Designing a minibinder for phosphoribosyl-AMP cyclohydrolase

A loop arginine stands out at this site on the target, phosphoribosyl-AMP cyclohydrolase from Pseudomonadota. It offers a binder a positive charge, a long side chain to lean against and a backbone open to hydrogen bonds. All structures and outcomes here come from a computer model, and none has been measured in a lab.

Target sequence: MDKQAKVLEFLKSWTDGVISIGKTYQRDGDFQEGAEFFLNTHYAFGENEVLFKPTFTKDVIFRNSFNQALSYFVSGSISEDRGFAIRPWKKIELHDQPNLIIEGDVVVVMGALDFYHFESEVSSIVSFTFVLKEFEGRFKIIVHHSSPVMDINF

Starting binder: MSRELLEKYSDSDLIQMLWDFQSEIYFYKKKMEKLGLNATYDDPNYKKLKDDYYDVLEEIKRR

Folding the sequences together gives this model.
């Protein structure tokens, strides 16, 4: 299979997963369980070390454990967290084609995402780096770093 | 918020503030819906949130 196609499928799964957590939250469903499933599906916390720097974390900068990452996505034990997935988002999509470096069973992905909020006329652009590794035929994140792009897309 | 205050924030802080105001407006509107009400500019709490959101957005546009 074309690794670029697998990466695009992963990115779609990731963006759909964040939206799904937010929809579950909006419907008063079990969004915590949804976020746990999302993390186990997309991040290699059960298989590998994971390094994670979300866009705006400052008090606990790195979210290198499952529970630290969970707190980032849906709020929890870390007080600065509002829950990235439960802000919530209307739509998240690729800003442009991602850039890949393919090294065996590891793929480095550098790209950008457009985030559309329900209360906004504009999207926000966030750049990301994913380092993906294959586990039982599925990509999972072992490194995630993101930063904002000072540009607004209408 | 005054333009003088906004000029002191980093680019990253401004984007985070934009996200936070978007969320606060969203949840304020949901709170009003639960009460059978619509959020309007006659409500000083809603007006303040919207004014701050647009002040931040305008500062981002200036950069």
């Amino acid at each position: 299979m074309d690794k670029q196609a697998k990466v695009l499928e992963f990115l779609k799964s990731w963006t759909d997963g964040v939206i799904s957590i937010g929809k579950t939250y909006q419907r008063d469903g079990d969004f915590q369980e949804g976020a746990e499933f999302f993390l186990n599906t997309h991040y290699a916390f059960g298989e590998n070390e994971v390094l994670f720097k979300p866009t705006f974390t400052k008090d606990v900068i790195f979210r290198n454990s499952f529970n630290q990452a969970l707190s980032y996505f849906v709020s929890g034990s870390i007080s600065e967290d509002r829950g990235f997935a439960i802000r919530p988002w209307k739509k998240i999509e690729l800003h442009d084609q991602p850039n890949l470096i393919i090294e065996g069973d590891v793929v480095v992905v550098m790209g950008a995402l457009d985030f559309y909020h329900f209360e906004s006329e504009v999207s926000s652009i966030v750049s990301f780096t994913f380092v993906l590794k294959e586990f039982e035929g599925r990509f999972k994140i072992i490194v995630h770093h993101s930063s904002p792009v000072m540009d607004i897309n209408f | 918020m005054s333009r003088e205050l906004l000029e002191k924030y980093s680019d990253s802080d401004l984007i985070q503030m934009l996200w936070d105001f978007q969320s606060e407006i969203y949840f304020y509107k949901k709170k009003m819906e639960k009460l059978g009400l619509n959020a309007t500019y006659d409500d000083p709490n809603y007006k303040k949130l919207k004014d701050d959101y647009y002040d931040v957005l305008e500062e981002i546009k200036r950069r």

That arginine is Arg87. The 63-residue binder lays its second helix across it and the nearby target loops, while its third helix reaches the target's tail, from Met150 to Phe154. Each mutant is made from and compared with the current lead, initially the starting binder.

What happens with L18P/I25Q, both in the second helix? The model finds this mutant far less likely to bind. Binder Leu18 only grazes target Ser124, and Ile25 rests against target Glu119, but the mutant cannot be placed reliably, so its contacts are unknown. Proline may disrupt the helix, though the two mutations cannot be judged separately.

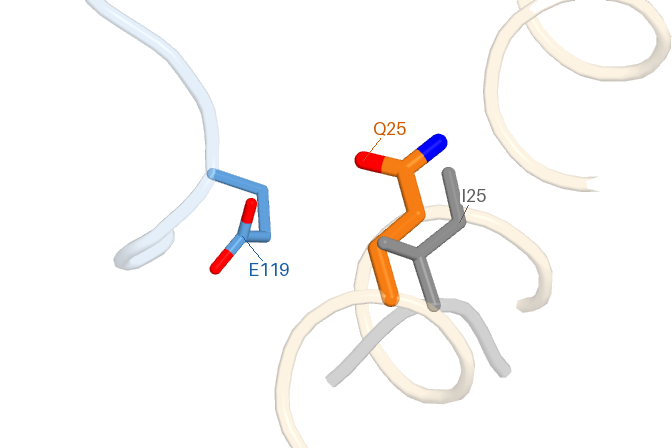
I25Q beside target Glu119, with the old side chain in gray, the new one in orange and the target in blue. Dashes in these pictures mark polar contacts in a single prediction; the description keeps to bonds found in a majority of the models.

How does Y26R, further along that helix, fare? Predicted binding becomes far less likely. Binder Tyr26 hydrogen-bonds to target Gln26 and lies against target Pro88, His117 and Phe118. The arginine mutant has no dependable placement, plausibly because a flexible, charged chain is a poor substitute for a flat ring among other rings.

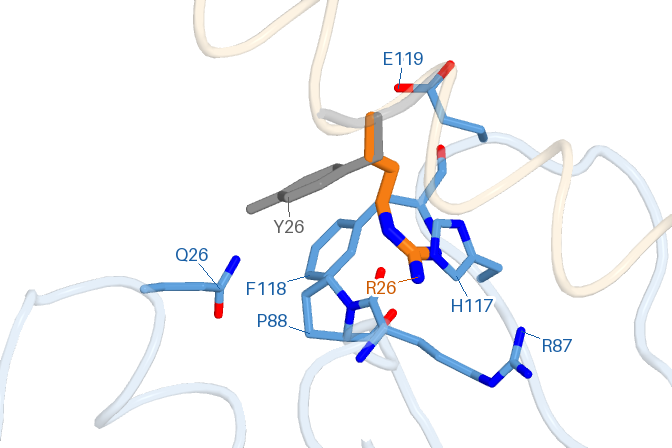
Y26R with target Gln26, Arg87, Pro88, His117, Phe118 and Glu119.

What does E24V do in the middle of the helix? It makes the design less likely to bind, by the model. Binder Glu24 forms a salt bridge with target Arg82, whereas valine finds no lasting partner. Binder Asp20 also loses its hold on Arg82, suggesting that the two acids secure this arginine together.

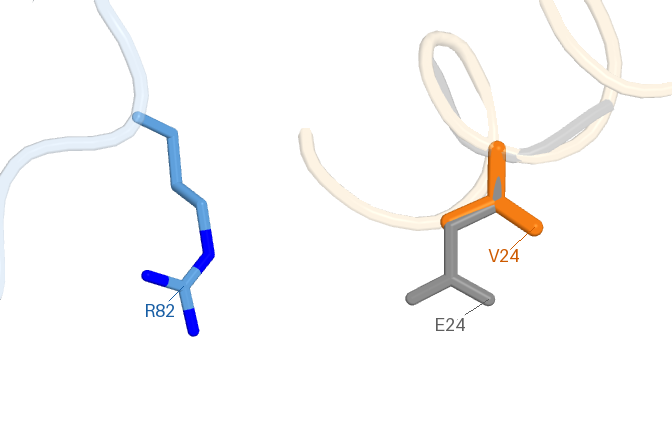
E24V beside target Arg82.

What about E24D/L57I, which alters both the second and third helices? This mutant is more likely to bind, by the model, and becomes the current lead. Binder Asp24 keeps the salt bridge to target Arg82 with a shorter side chain. Position 57 trades faint contact with target Val122 and Ile152 for faint contact with Phe154. These small shifts do not clearly explain the gain, and neither mutation can take sole credit.

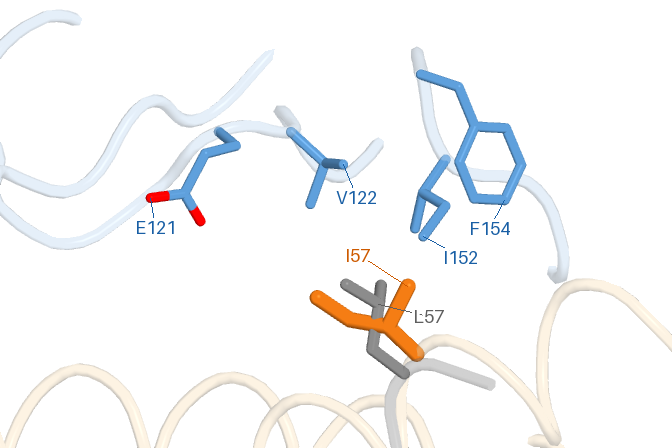
L57I with target Glu121, Val122, Ile152 and Phe154.

Does the isomer swap I25L matter? The computed chance of binding stays about the same, and the current lead is kept. Both side chains rest against target Glu119, so this contact seems indifferent to where the binder's side chain branches.

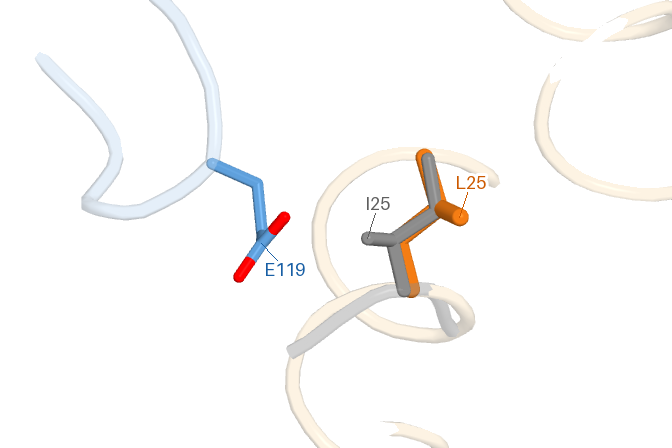
I25L beside target Glu119.

What follows from K29R, late in the second helix? The model sees little difference, and the mutation is not adopted. Binder Lys29 lies along target Glu119 and forms a salt bridge with it. Arginine loses the packing but, being positive too, preserves the bridge.

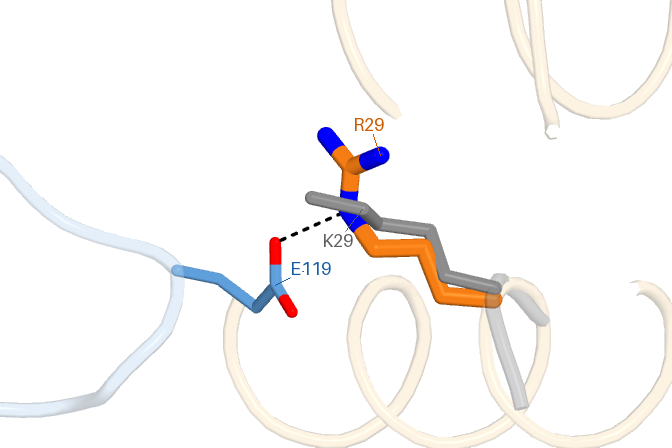
K29R beside target Glu119.

How does Q16E/K29G, also in the second helix, compare? It is about as likely to bind, by the model, so the current lead stands. Binder Glu16 keeps glutamine's contact with target Phe56 and adds a salt bridge to target Lys58, while Gly29 gives up the bridge to target Glu119. The gain and loss may cancel, or both may matter little.

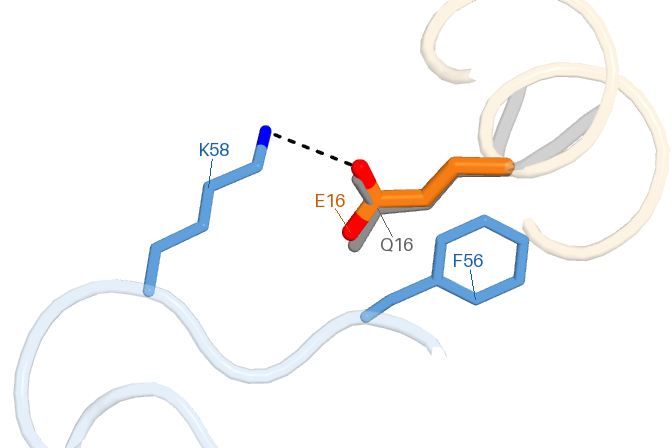
Q16E with target Phe56 and Lys58.

What is the effect of D11T, near the start of that helix? Binding becomes more likely in the prediction, and D11T joins E24D/L57I in the current lead. Threonine touches target Met150, as aspartate does. Nearby, binder Ser12, Ile15 and Leu18 gain contacts with target Met150, Ile152 and Phe154, respectively, although a few others lapse. An uncharged residue may settle more comfortably against this hydrophobic tail.

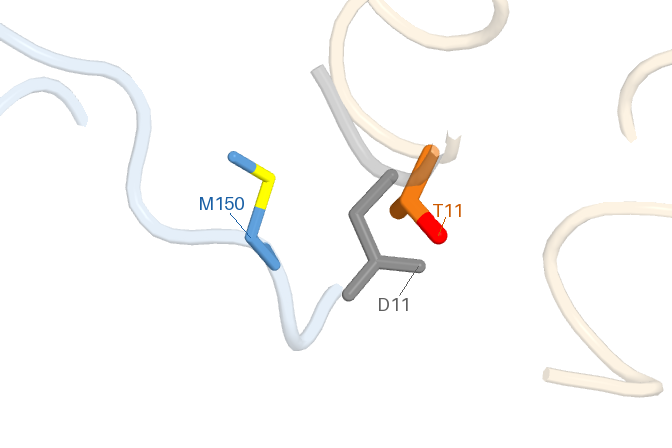
D11T beside target Met150.

How does F27Y/K61I, spanning the second and third helices, turn out? The model rates it less likely to bind. Binder Phe27 touches target Tyr25 and Arg87. Tyrosine keeps the first contact, exchanges the second for target Pro88 and hydrogen-bonds to the backbone of target Ile86. Binder position 61 meets target Phe154 either way. The contacts leave the decline unexplained, but show that an added hydrogen bond does not guarantee a better design.

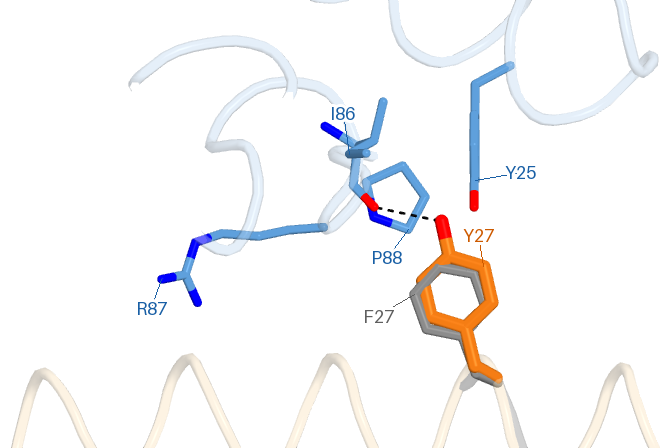
F27Y with target Tyr25, Ile86, Arg87 and Pro88.

What comes of Q16E/I57Y? The pair lowers the modelled likelihood of binding. In the current lead, binder Gln16 hydrogen-bonds to target Lys58, but this time Glu16 keeps only the contact with target Phe56. Binder Tyr57 touches target Phe154 as isoleucine does, while binder Leu18 loses that ring. The bulkier tyrosine may disturb the tail, though either mutation could be responsible.

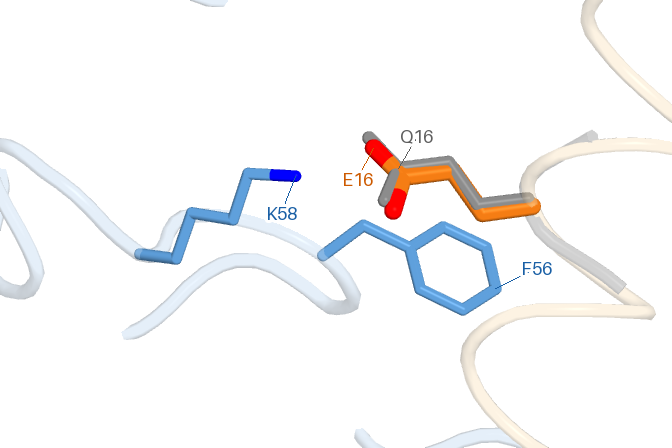
Q16E with target Phe56 and Lys58.

And Q16F on its own? This mutant is far less likely to bind, by the model. Phenylalanine still meets target Phe56 but cannot hydrogen-bond to target Lys58, which also loses its salt bridge with binder Asp13. A large nonpolar ring probably fits poorly beside the charged lysine, even with an aromatic neighbor available.

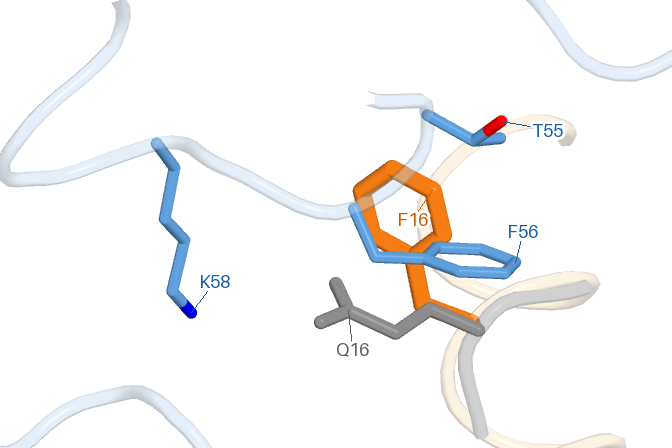
Q16F with target Thr55, Phe56 and Lys58.

What does W19M/Q22T do at the center of the second helix? The predicted chance of binding falls sharply. Binder Trp19 nestles among target Phe56, Phe84, Arg87, Trp89, Ser124 and Val126, and hydrogen-bonds to Ser124. Methionine retains only Phe56, Trp89 and a backbone hydrogen bond to Arg87. Binder Thr22 keeps glutamine's contacts with target His117 and Glu119 and adds Ser120. An underfilled pocket is the likeliest cause, although Q22T may contribute.

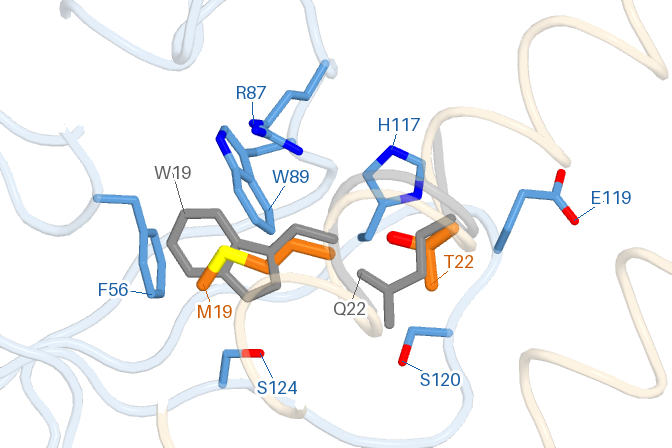
W19M/Q22T with target Phe56, Arg87, Trp89, His117, Glu119, Ser120 and Ser124.

Where does Q22N/I25R leave the design? Far less likely to bind, according to the model. The shorter binder Asn22 keeps target His117 but exchanges Glu119 for Ser120. Binder Arg25 still lies against target Glu119 and adds a hydrogen bond to its backbone. Further away, binder Ile15 and Leu18 lose contacts with the target's tail, hinting at a shifted fit that cannot be traced to one mutation.

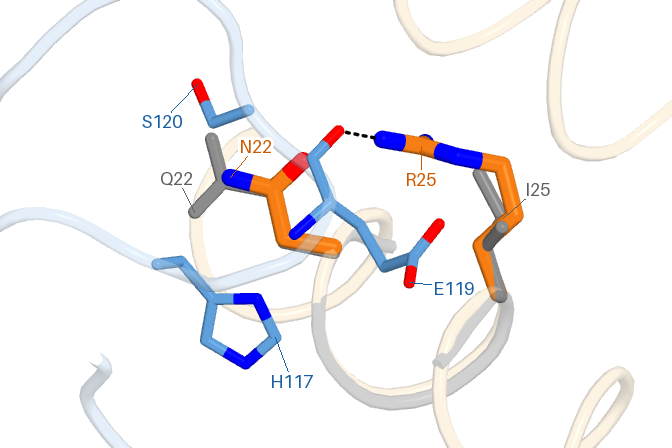
Q22N/I25R with target His117, Glu119 and Ser120.

What about D13V/I60Q, early in the second helix and late in the third? By the model, binding is less likely. Binder Val13 cannot keep aspartate's salt bridge to target Lys58. Binder Ile60 sits against target Phe154, whereas polar glutamine merely brushes the tail, and binder Lys61 loses Phe154 too. This mutant alone cannot show which mutation matters.

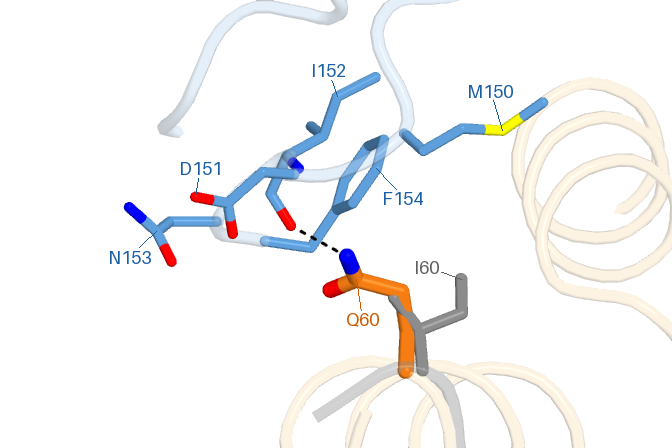
I60Q with the target stretch from Met150 to Phe154.

How does S23D, midway along the second helix, perform? It is far less likely to bind in the prediction. Binder Ser23 hydrogen-bonds to the backbone of target Arg87. Aspartate replaces that bond with packing and a salt bridge to the same arginine, plus a hydrogen bond to target His117. These look attractive, but burying a larger, charged group and losing the backbone bond may cost more than they return.

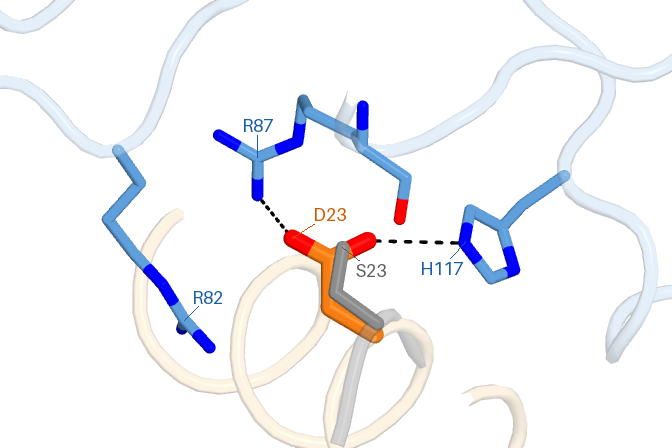
S23D with target Arg82, Arg87 and His117.

What does D13A do by itself? The modelled likelihood of binding hardly moves, and the current lead stays. Alanine gives up the salt bridge to target Lys58, so that bridge appears dispensable. This points toward I60Q as the trouble in D13V/I60Q, with the caution that valine suits a helix less well than alanine.

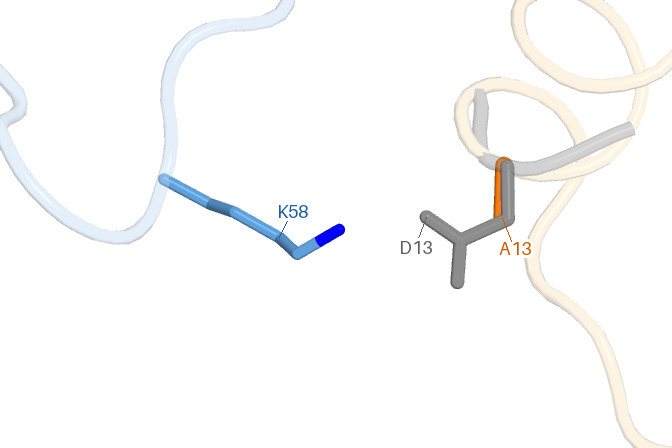
D13A beside target Lys58.

What results from Q22S/I60W? The model judges the mutant less likely to bind. Binder Ser22 still touches target His117 and Glu119, and Trp60 extends beyond target Phe154 to Met150, Asp151 and Ile152. However, binder Ile15 and Leu18 lose target Ile152 and Phe154, respectively. Tryptophan may compete with them for the tail, though the smaller residue at 22 could also be at fault.

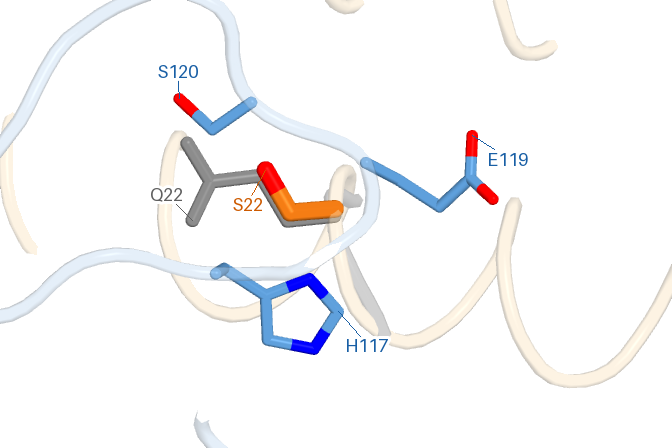
Q22S with target His117, Glu119 and Ser120.

The best design overall carries D11T/E24D/L57I and is more likely to bind than the starting binder, by the model, with a confidently predicted interface.

Final binder: MSRELLEKYSTSDLIQMLWDFQSDIYFYKKKMEKLGLNATYDDPNYKKLKDDYYDVIEEIKRR

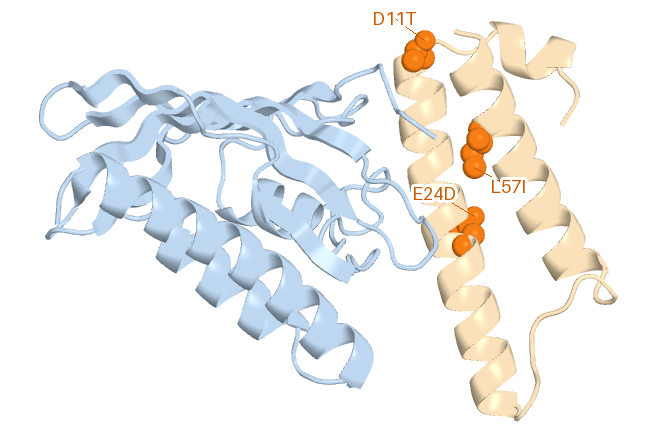
The final complex, with the target in pale blue, the binder in pale orange and the D11T/E24D/L57I side chains as orange spheres.

For this target, the predictions favor a helix built around two aromatic residues: binder Trp19 in the pocket by target Phe56, Arg87 and Trp89, and binder Tyr26 against target Pro88, His117 and Phe118. Between them, they favor a small, neutral Ser23 bonded to the backbone of target Arg87, with acids at binder positions 20 and 24 facing target Arg82. Binder position 16 does best when polar. Glutamine is the safest choice at 22, though its replacements all come paired with other mutations.

Along the target's hydrophobic tail, the predictions favor uncharged threonine at binder position 11 and medium-sized aliphatic side chains at 15, 18, 57 and 60, with only the threonine tested alone. The salt bridges from binder positions 13 and 29 seem optional, and leucine serves as well as isoleucine at 25. The model disfavors phenylalanine at 16, aspartate at 23, valine at 24 and arginine at 26. Paired mutations also suggest avoiding proline within the helix, a smaller residue at 19 and bulky rings at 57 or 60.